The target is a cupin type-2 domain-containing protein.

Target sequence: MLINFNEMSARTSPGMNGGTGEMTAKMYMDKKCKIIPCSIHKGGSIGLHTHDTSDDINYVISGIGKAICDGETEELATGVCHVCQKGSGHSIINTGDDDLVLITVVVEQ

Starting minibinder: QAASSDDTLFDVILRMLERTLKNMRKRGASAADIRIIEDEIATFRAGEGASEAEQERIVAEFKENDAVSILVFKYNPQMF

The two are predicted to dock like this:
């Protein structure tokens, strides 16, 4: 199966989970997972929330930021992968001047 | 009796919409925005027990709905 995100329209959303700024995303979804190429723009963040049924996998393509996961700070930069496991909570913050570009995969557990 | 998954994509989306609505109410979303999600939930609930083909049509229409999609991304705590 091939998912060509170049053929999808992106959507920009403000105020993500009580976070700041904006992010732009595309989404593939089936019963097992969501695959979400996205950009958290300068000054943007995804507010603190908990994953009840899924693992949330965030691979950093470019930019810098931090994740706060169960109270622990994790530094985000190109090539790192932040994982919020089922039952944990996290926030993700763009701390840089450029977009924080991620591939997000949410996997039902 | 065959073992099967309890969840279809239809069921996953309905739960996602219900979580979105719950969070919209907690965060004081506008009545107009709440109605957009309530109407989509009502469409999915009317399709519960419908044929697989009818449920697939409902899912396809959901995927094309920009207004719903924006609110799900904004308010659903399970997206990221």
């Amino acid at each position: 199966m091939l998912i060509n995100f170049n053929e999808m329209s992106a959507r920009t959303s403000p105020g993500m989970n009580g976070g700041t700024g904006e992010m732009t995303a595309k989404m593939y979804m089936d019963k097992k997972c969501k695959i979400i190429p996205c950009s958290i723009h300068k000054g943007g963040s995804i507010g603190l929330h908990t994953h009840d049924t899924s693992d949330d996998i965030n691979y950093v393509i470019s930019g810098i930021g931090k994740a706060i996961c169960d109270g622990e700070t994790e530094e985000l930069a190109t090539g790192v992968c932040h994982v919020c496991q089922k039952g944990s909570g996290h926030s993700i913050i763009n701390t840089g001047d450029d977009d924080l570009v991620l591939i997000t995969v949410v996997v039902e557990q | 009796q065959a073992a099967s998954s309890d969840d279809t994509l239809f069921d996953v989306i309905l739960r996602m919409l219900e979580r979105t609505l719950k969070n919209m109410r907690k965060r004081g979303a506008s009545a107009a925005d709440i109605r957009i999600i309530e109407d989509e939930i009502a469409t999915f609930r009317a399709g519960e027990g419908a044929s697989e083909a009818e449920q697939e049509r409902i899912v396809a229409e959901f995927k094309e709905n920009d207004a719903v999609s924006i609110l799900v991304f904004k308010y659903n705590p399970q997206m990221f």

All structures and binding outcomes here are computed predictions, not measurements.

## Candidate 1

The binder edits are Ser5 to Glu and Arg27 to Gln. Ser5 grazes target Lys31, and Arg27 rests against target Asn17. Computed binding is essentially unchanged, so the start remains the working design. Glu5 gains a backbone hydrogen bond to Lys31 while Gln27 loses steady contact, effects that may cancel.

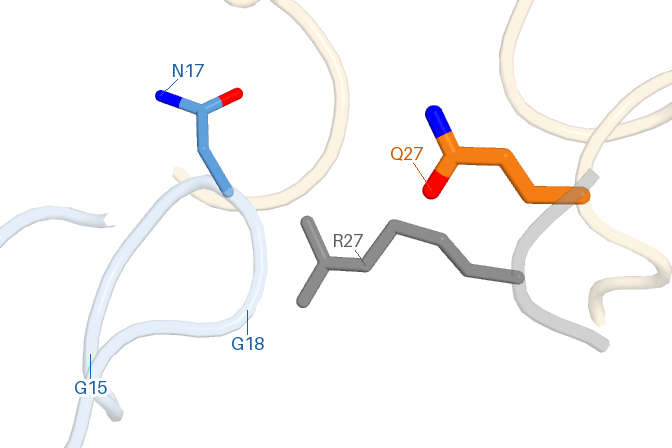
Arg27 to Gln (old side chain gray, new orange) beside target Gly15, Asn17 and Gly18 (blue). Each close-up shows one of several predicted models, with close polar atoms joined by dashes; some don't hold up in repeat predictions, and the text doesn't count them.

## Candidate 2

This candidate combines Leu9 to Gln, Asp66 to Asn and Ser69 to Arg. Leu9 lies against target Met29 and Asp30; Asp66 forms a salt bridge with target Arg11, which Ser69 also touches. Predicted affinity decreases. The binder cannot be placed reliably, but a polar residue at 9 and positive charge facing Arg11 are plausible liabilities.

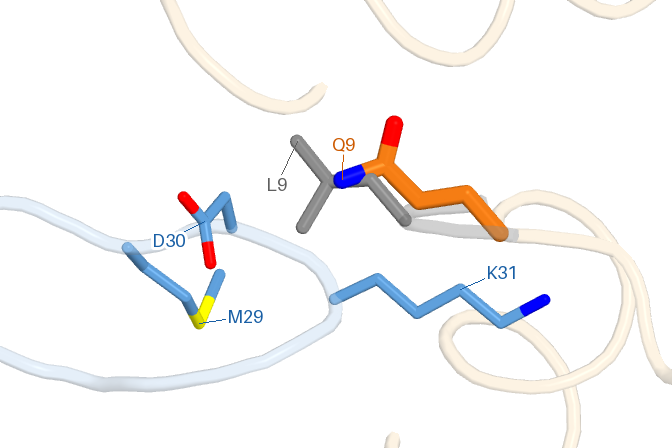
Leu9 to Gln, with target Met29, Asp30 and Lys31.

## Candidate 3

Ser5 to Glu, beside target Lys31, is paired with Lys74 to Gln. Lys74 bonds backbone to backbone with target Asn17. The predicted gain is large, and both edits enter the working design. Glu5 bonds to Lys31, Gln74 adds contact with target Pro14, and binder Ile70 engages target Ser13. Neutral glutamine may let its helix settle closer, though neither edit is tested alone.

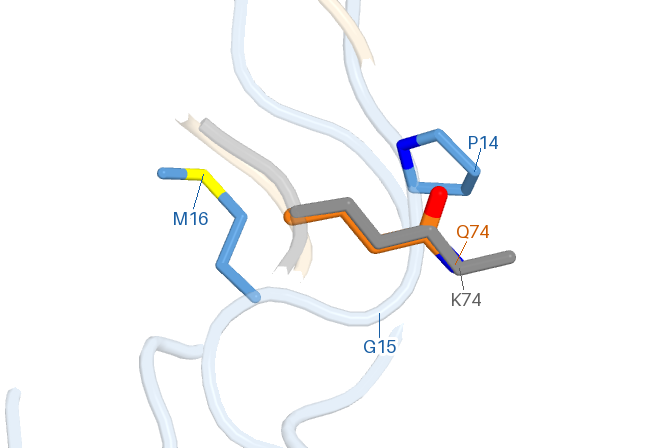
Lys74 to Gln, with target Pro14, Gly15 and Met16.

## Candidate 4

The edits are Glu54 to Val, which starts without steady target contact, and Gln74 to Arg, beside target Pro14 and Asn17. Computed binding goes down sharply. Arg74 keeps both contacts and Val54 gains none, but binder Ile70 loses target Ser13. A long, positive side chain at 74 may unseat this helix.

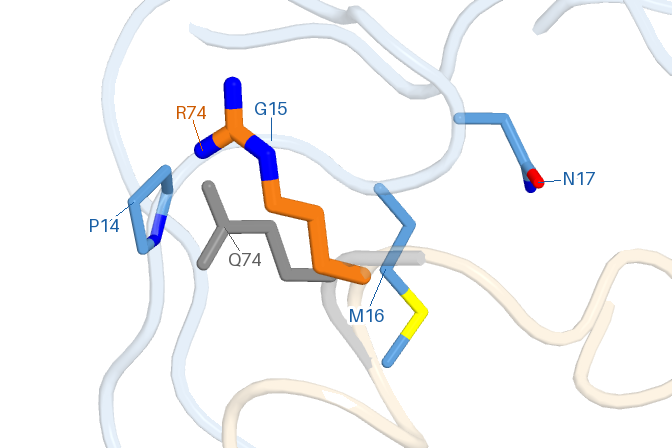
Gln74 to Arg, with target Pro14 through Asn17.

## Candidate 5

Leu9 to Phe accompanies Phe73 to Ile. On the target, Leu9 touches Met29 and Asp30, while Phe73 covers Ala25, Met27 and Ile36. The pair is computed to be unfavorable. Phe9 adds target Lys31, but Ile73 reaches only target Ser13, so lost hydrophobic packing may be the cost.

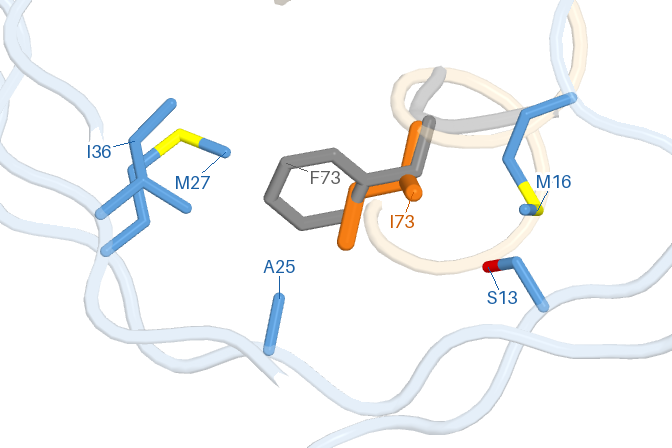
Phe73 to Ile, with target Ser13, Ala25, Met27 and Ile36.

## Candidate 6

The edits are Leu9 to Tyr, by target Met29; Gln74 to Leu, by target Pro14; and Phe80 to His. Phe80 occupies a pocket of target Met23, Ile36, Cys38 and Ile46. A large predicted loss follows. No dependable pose emerges to explain it, although polar histidine may suit that hydrophobic lining poorly.

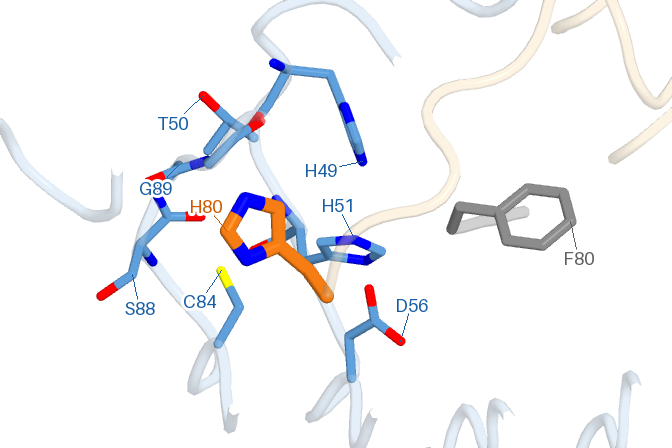
Phe80 to His, laid onto the earlier design's pose, near target His49, His51 and His90.

## Candidate 7

Here Ala3 to Trp joins Asp66 to Gln and Gln78 to Ser. On the target, Ala3 brushes Lys31, Asp66 pairs with Arg11, and Gln78 hydrogen-bonds to the backbone of Thr50 and Asp52. Predicted affinity holds about level, and the working design stays. The salt bridge and Gln78's bonds disappear, perhaps offset as Trp3 meets target Lys32 and Glu108 and binder Ser69 bonds to Arg11.

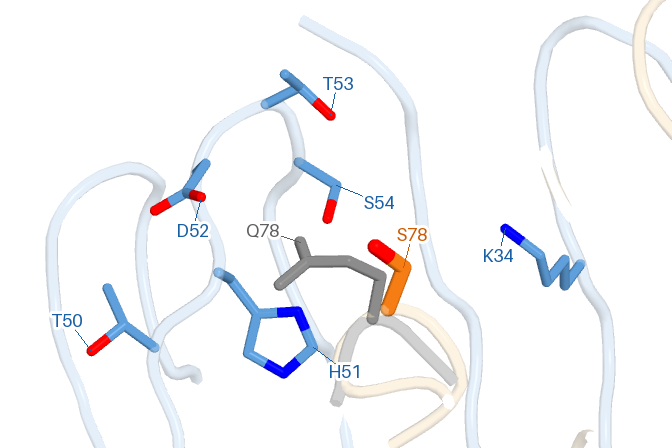
Gln78 to Ser, with target Lys34, Thr50, His51 and Asp52.

## Candidate 8

This candidate carries Arg27 to Glu, Ser69 to Thr and Phe80 to Leu. Arg27 touches target Asn17 and now bonds to the backbone of target Gly15; Ser69 meets target Arg11, and Phe80 fills the pocket. It is far inferior by the score. Thr69 and Leu80 stay engaged, but Glu27 loses contact and binder Ile70 leaves target Ser13. The charge reversal may contribute, since glutamate cannot donate arginine's hydrogen bond.

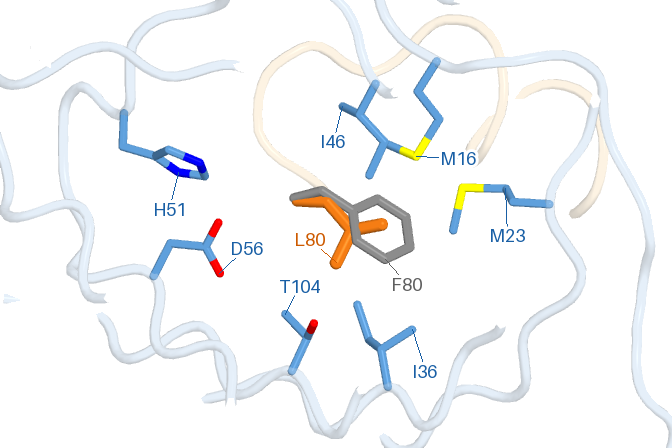
Phe80 to Leu, with target Met23, Ile36, Ile46 and Thr104.

## Candidate 9

Leu9 to Val comes with Asn65 to Gln. Leu9 sits on target Met29 and Asp30, and Asn65 skims target Arg11. Predicted affinity decreases greatly. Gln65 remains peripheral, Val9 hardly reaches its partners, and binder Arg27 loses its bond to target Gly15. Valine is probably too short here.

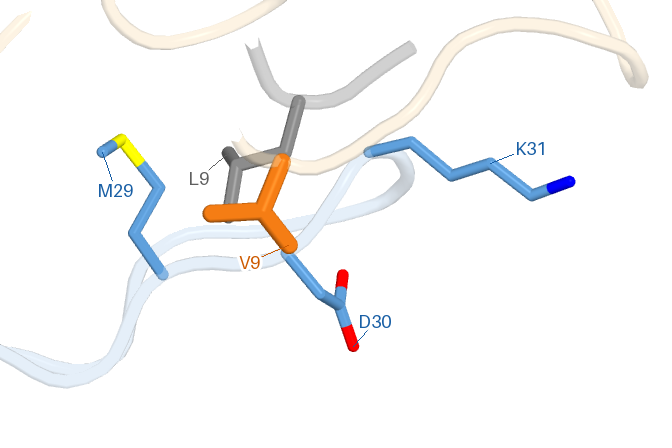
Leu9 to Val, with target Met29, Asp30 and Lys31.

## Candidate 10

The single edit Arg27 to Lys changes the residue holding target Gly15 and Asn17. It is computed to be strongly unfavorable. Lys27 only grazes Asn17, and binder Ile70 and Pro77 lose contacts with target Ser13 and His49, respectively. Positive charge alone seems insufficient; arginine's reach and hydrogen-bonding geometry probably matter.

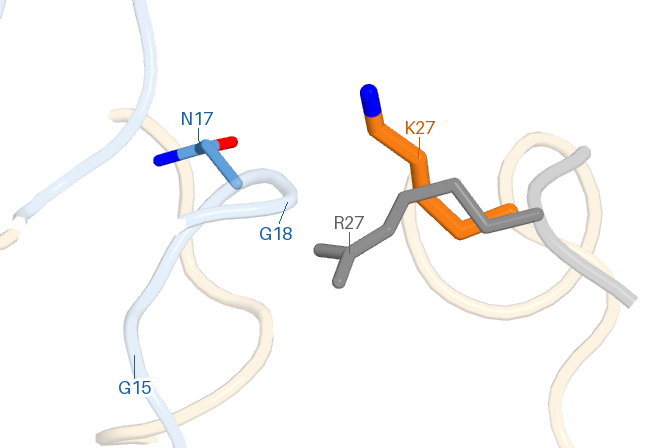
Arg27 to Lys, with target Gly15, Asn17 and Gly18.

## Candidate 11

Asn76 to Asp alters a loop residue that lightly touches target Asn17. Computed binding goes up, and the working design takes the edit. Asp76 remains marginal, while binder Gln78 gains packing against target Asp52 and backbone bonds to target His49 are lost. These contacts do not explain the result.

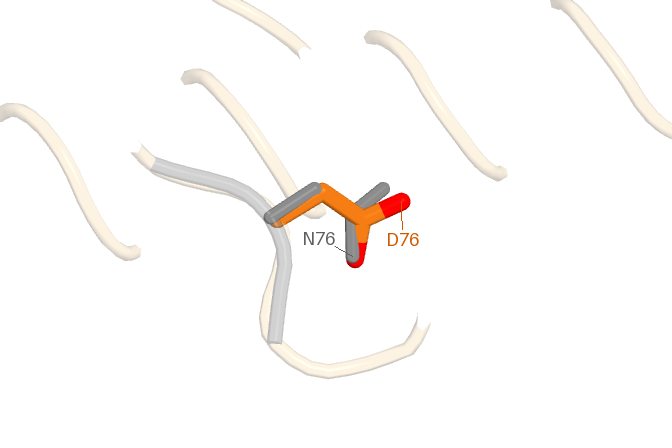
Asn76 to Asp, with no target residue close enough to draw.

## Candidate 12

The edits are Ala2 to Asn, Arg27 to Gln and Gln74 to Arg. On the target, Ala2 brushes Thr53, Arg27 holds Gly15 and Asn17, and Gln74 meets Pro14 and Asn17. The result is a predicted loss. Arg74 retains its contacts, but Asn2 and Gln27 make no steady ones. Losing the Gly15 bond, which the start lacks, may explain the contrast with Candidate 1, as may the charge at 74.

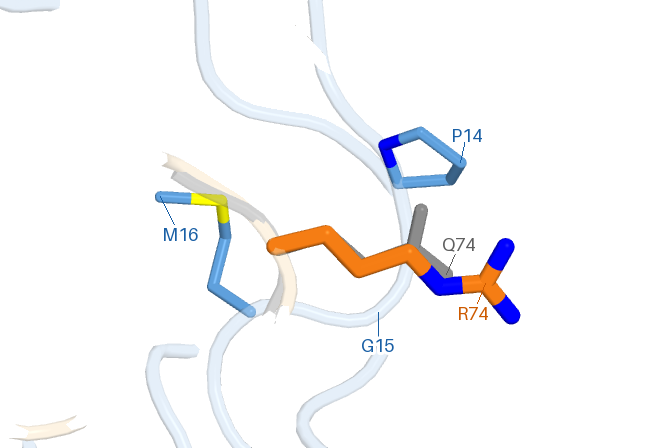
Gln74 to Arg, with target Pro14, Gly15 and Met16.

## Candidate 13

Ala3 to Val, Phe73 to Met and Phe80 to Ile come together. Ala3 has no steady contact, Phe73 touches target Ala25 and Met27, and Phe80 sits in the pocket. The candidate is superior by the score and becomes the working design. On the target, Val3 reaches Lys31 and Glu108, Met73 meets Ser13 and Met23, and Ile80 adds Thr104, though backbone bonds to His51 and His90 disappear. The aliphatic side chains may fit better together, but no edit can be credited alone.

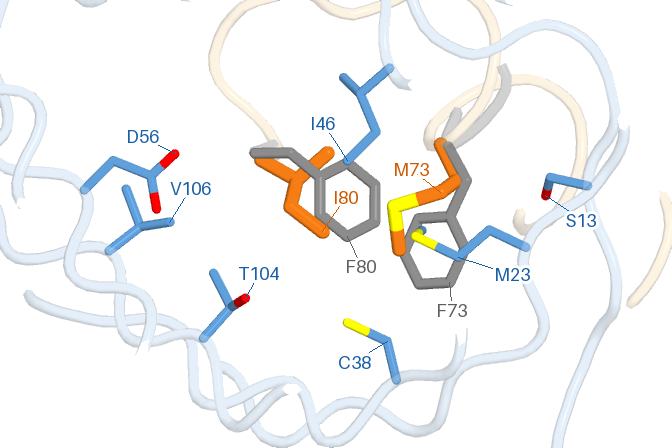
Phe80 to Ile and Phe73 to Met, with target Ser13, Met23, Ile46 and Thr104.

## Candidate 14

The edits are Lys63 to Glu, Gln78 to Glu and Met79 to Leu. Lys63 has a backbone bond to target Arg11, Gln78 bonds to target Lys34, Thr50 and Asp52, and Met79 touches target Met27 and Lys34. Computed binding goes down. Glu63 and Leu79 preserve their contacts. Glu78 makes new hydrogen bonds but brings negative charge near Asp52, and repulsion may outweigh them.

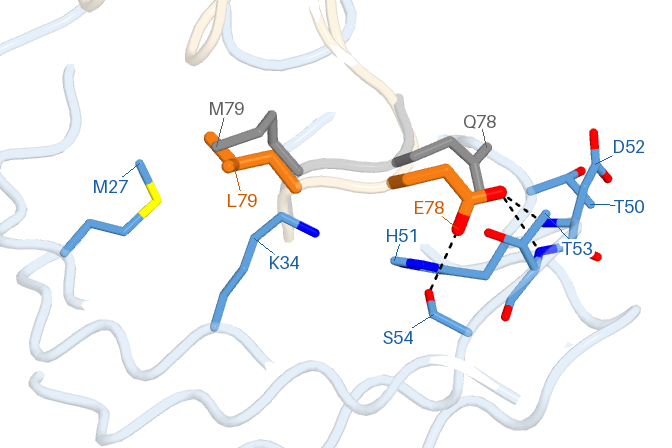
Gln78 to Glu and Met79 to Leu, with target Met27, Lys34 and Asp52.

## Candidate 15

This candidate combines Ala2 to Val, near target Thr53; Leu9 to Ala, on target Met29 and Asp30; and Ile80 to Val, in the pocket. Predicted affinity decreases steeply. Val2 gains backbone bonds to target Met27 and Met29, but Ala9 loses contact, and Val80 keeps only target Ile46 as a packing partner. The smaller side chains probably leave hydrophobic surface uncovered.

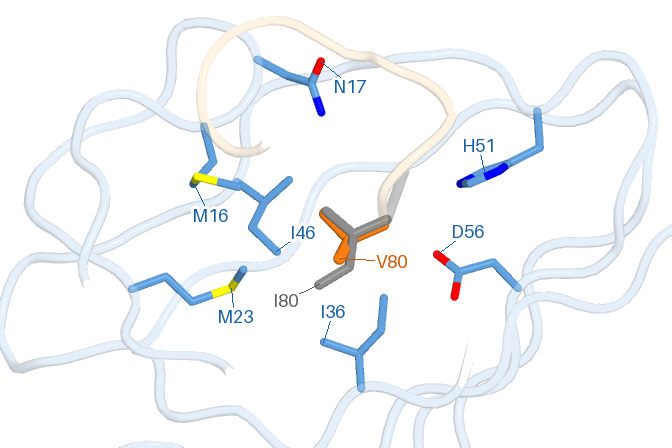
Ile80 to Val, with target Met23, Ile36 and Ile46.

## Candidate 16

Ser69 to Glu is paired with Met73 to Trp. Ser69 hydrogen-bonds to target Arg11, and Met73 lies against target Ser13 and Met23. The combination is computed to be unfavorable. Yet Glu69 forms a salt bridge with Arg11, and Trp73 spreads across target Met16, Met23, Ala25, Met27 and Ile36. The contacts leave the loss unexplained; crowding is one possibility.

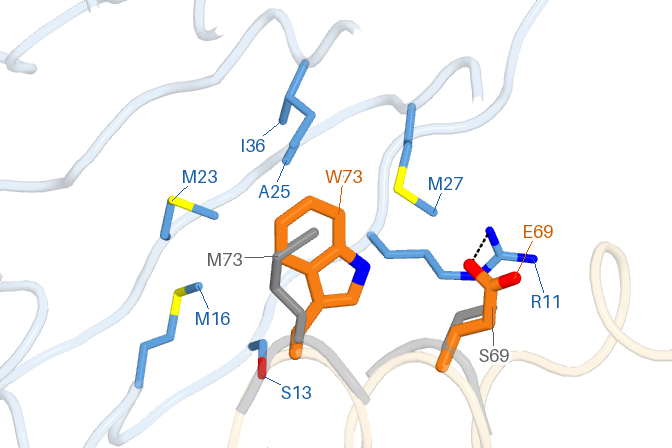
Met73 to Trp and Ser69 to Glu, with target Arg11, Ser13, Met23 and Met27.

## What the predictions favor

The best design overall is Candidate 13: QAVSEDDTLFDVILRMLERTLKNMRKRGASAADIRIIEDEIATFRAGEGASEAEQERIVAEFKENDAVSILVMQYDPQMI

Its predicted binding is far better than the start's. It carries Ala3 to Val, Ser5 to Glu, Phe73 to Met, Lys74 to Gln, Asn76 to Asp and Phe80 to Ile.

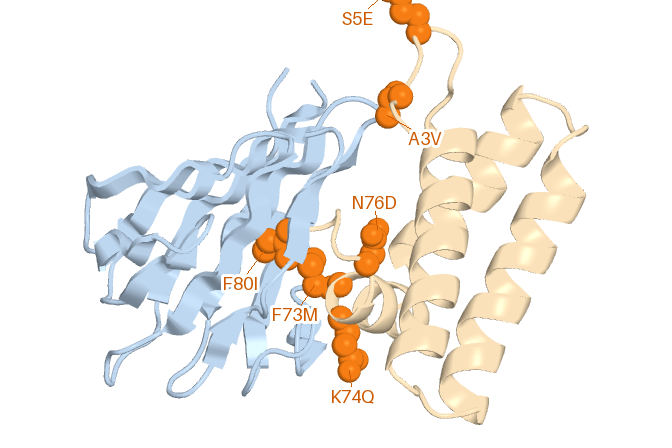
The final complex, with the target pale blue, the binder pale orange and side chains differing from the start as orange spheres.

The predictions favor well-sized hydrophobic side chains against the target's strands: binder Leu9, Ile13 and Met16 on target Met29, Met73 by target Met23, Met79 on target Met27, and Ile80 among target Met23, Ile36, Ile46 and Thr104.

Around these, they favor specific polar partners: binder Arg27 at target Gly15, neutral Gln74 by target Pro14, neutral Gln78 by target Asp52, and Asp66 and Ser69 at target Arg11, although that salt bridge appears replaceable. Binder Asp76 is preferred over asparagine for reasons the contacts do not reveal.

The clearest thing to avoid is lysine at binder position 27. With less certainty, because the edits come in groups, the predictions also disfavor replacing Leu9, positive charge at 74, negative charge at 78, isoleucine or tryptophan at 73, and a small or polar residue at 80.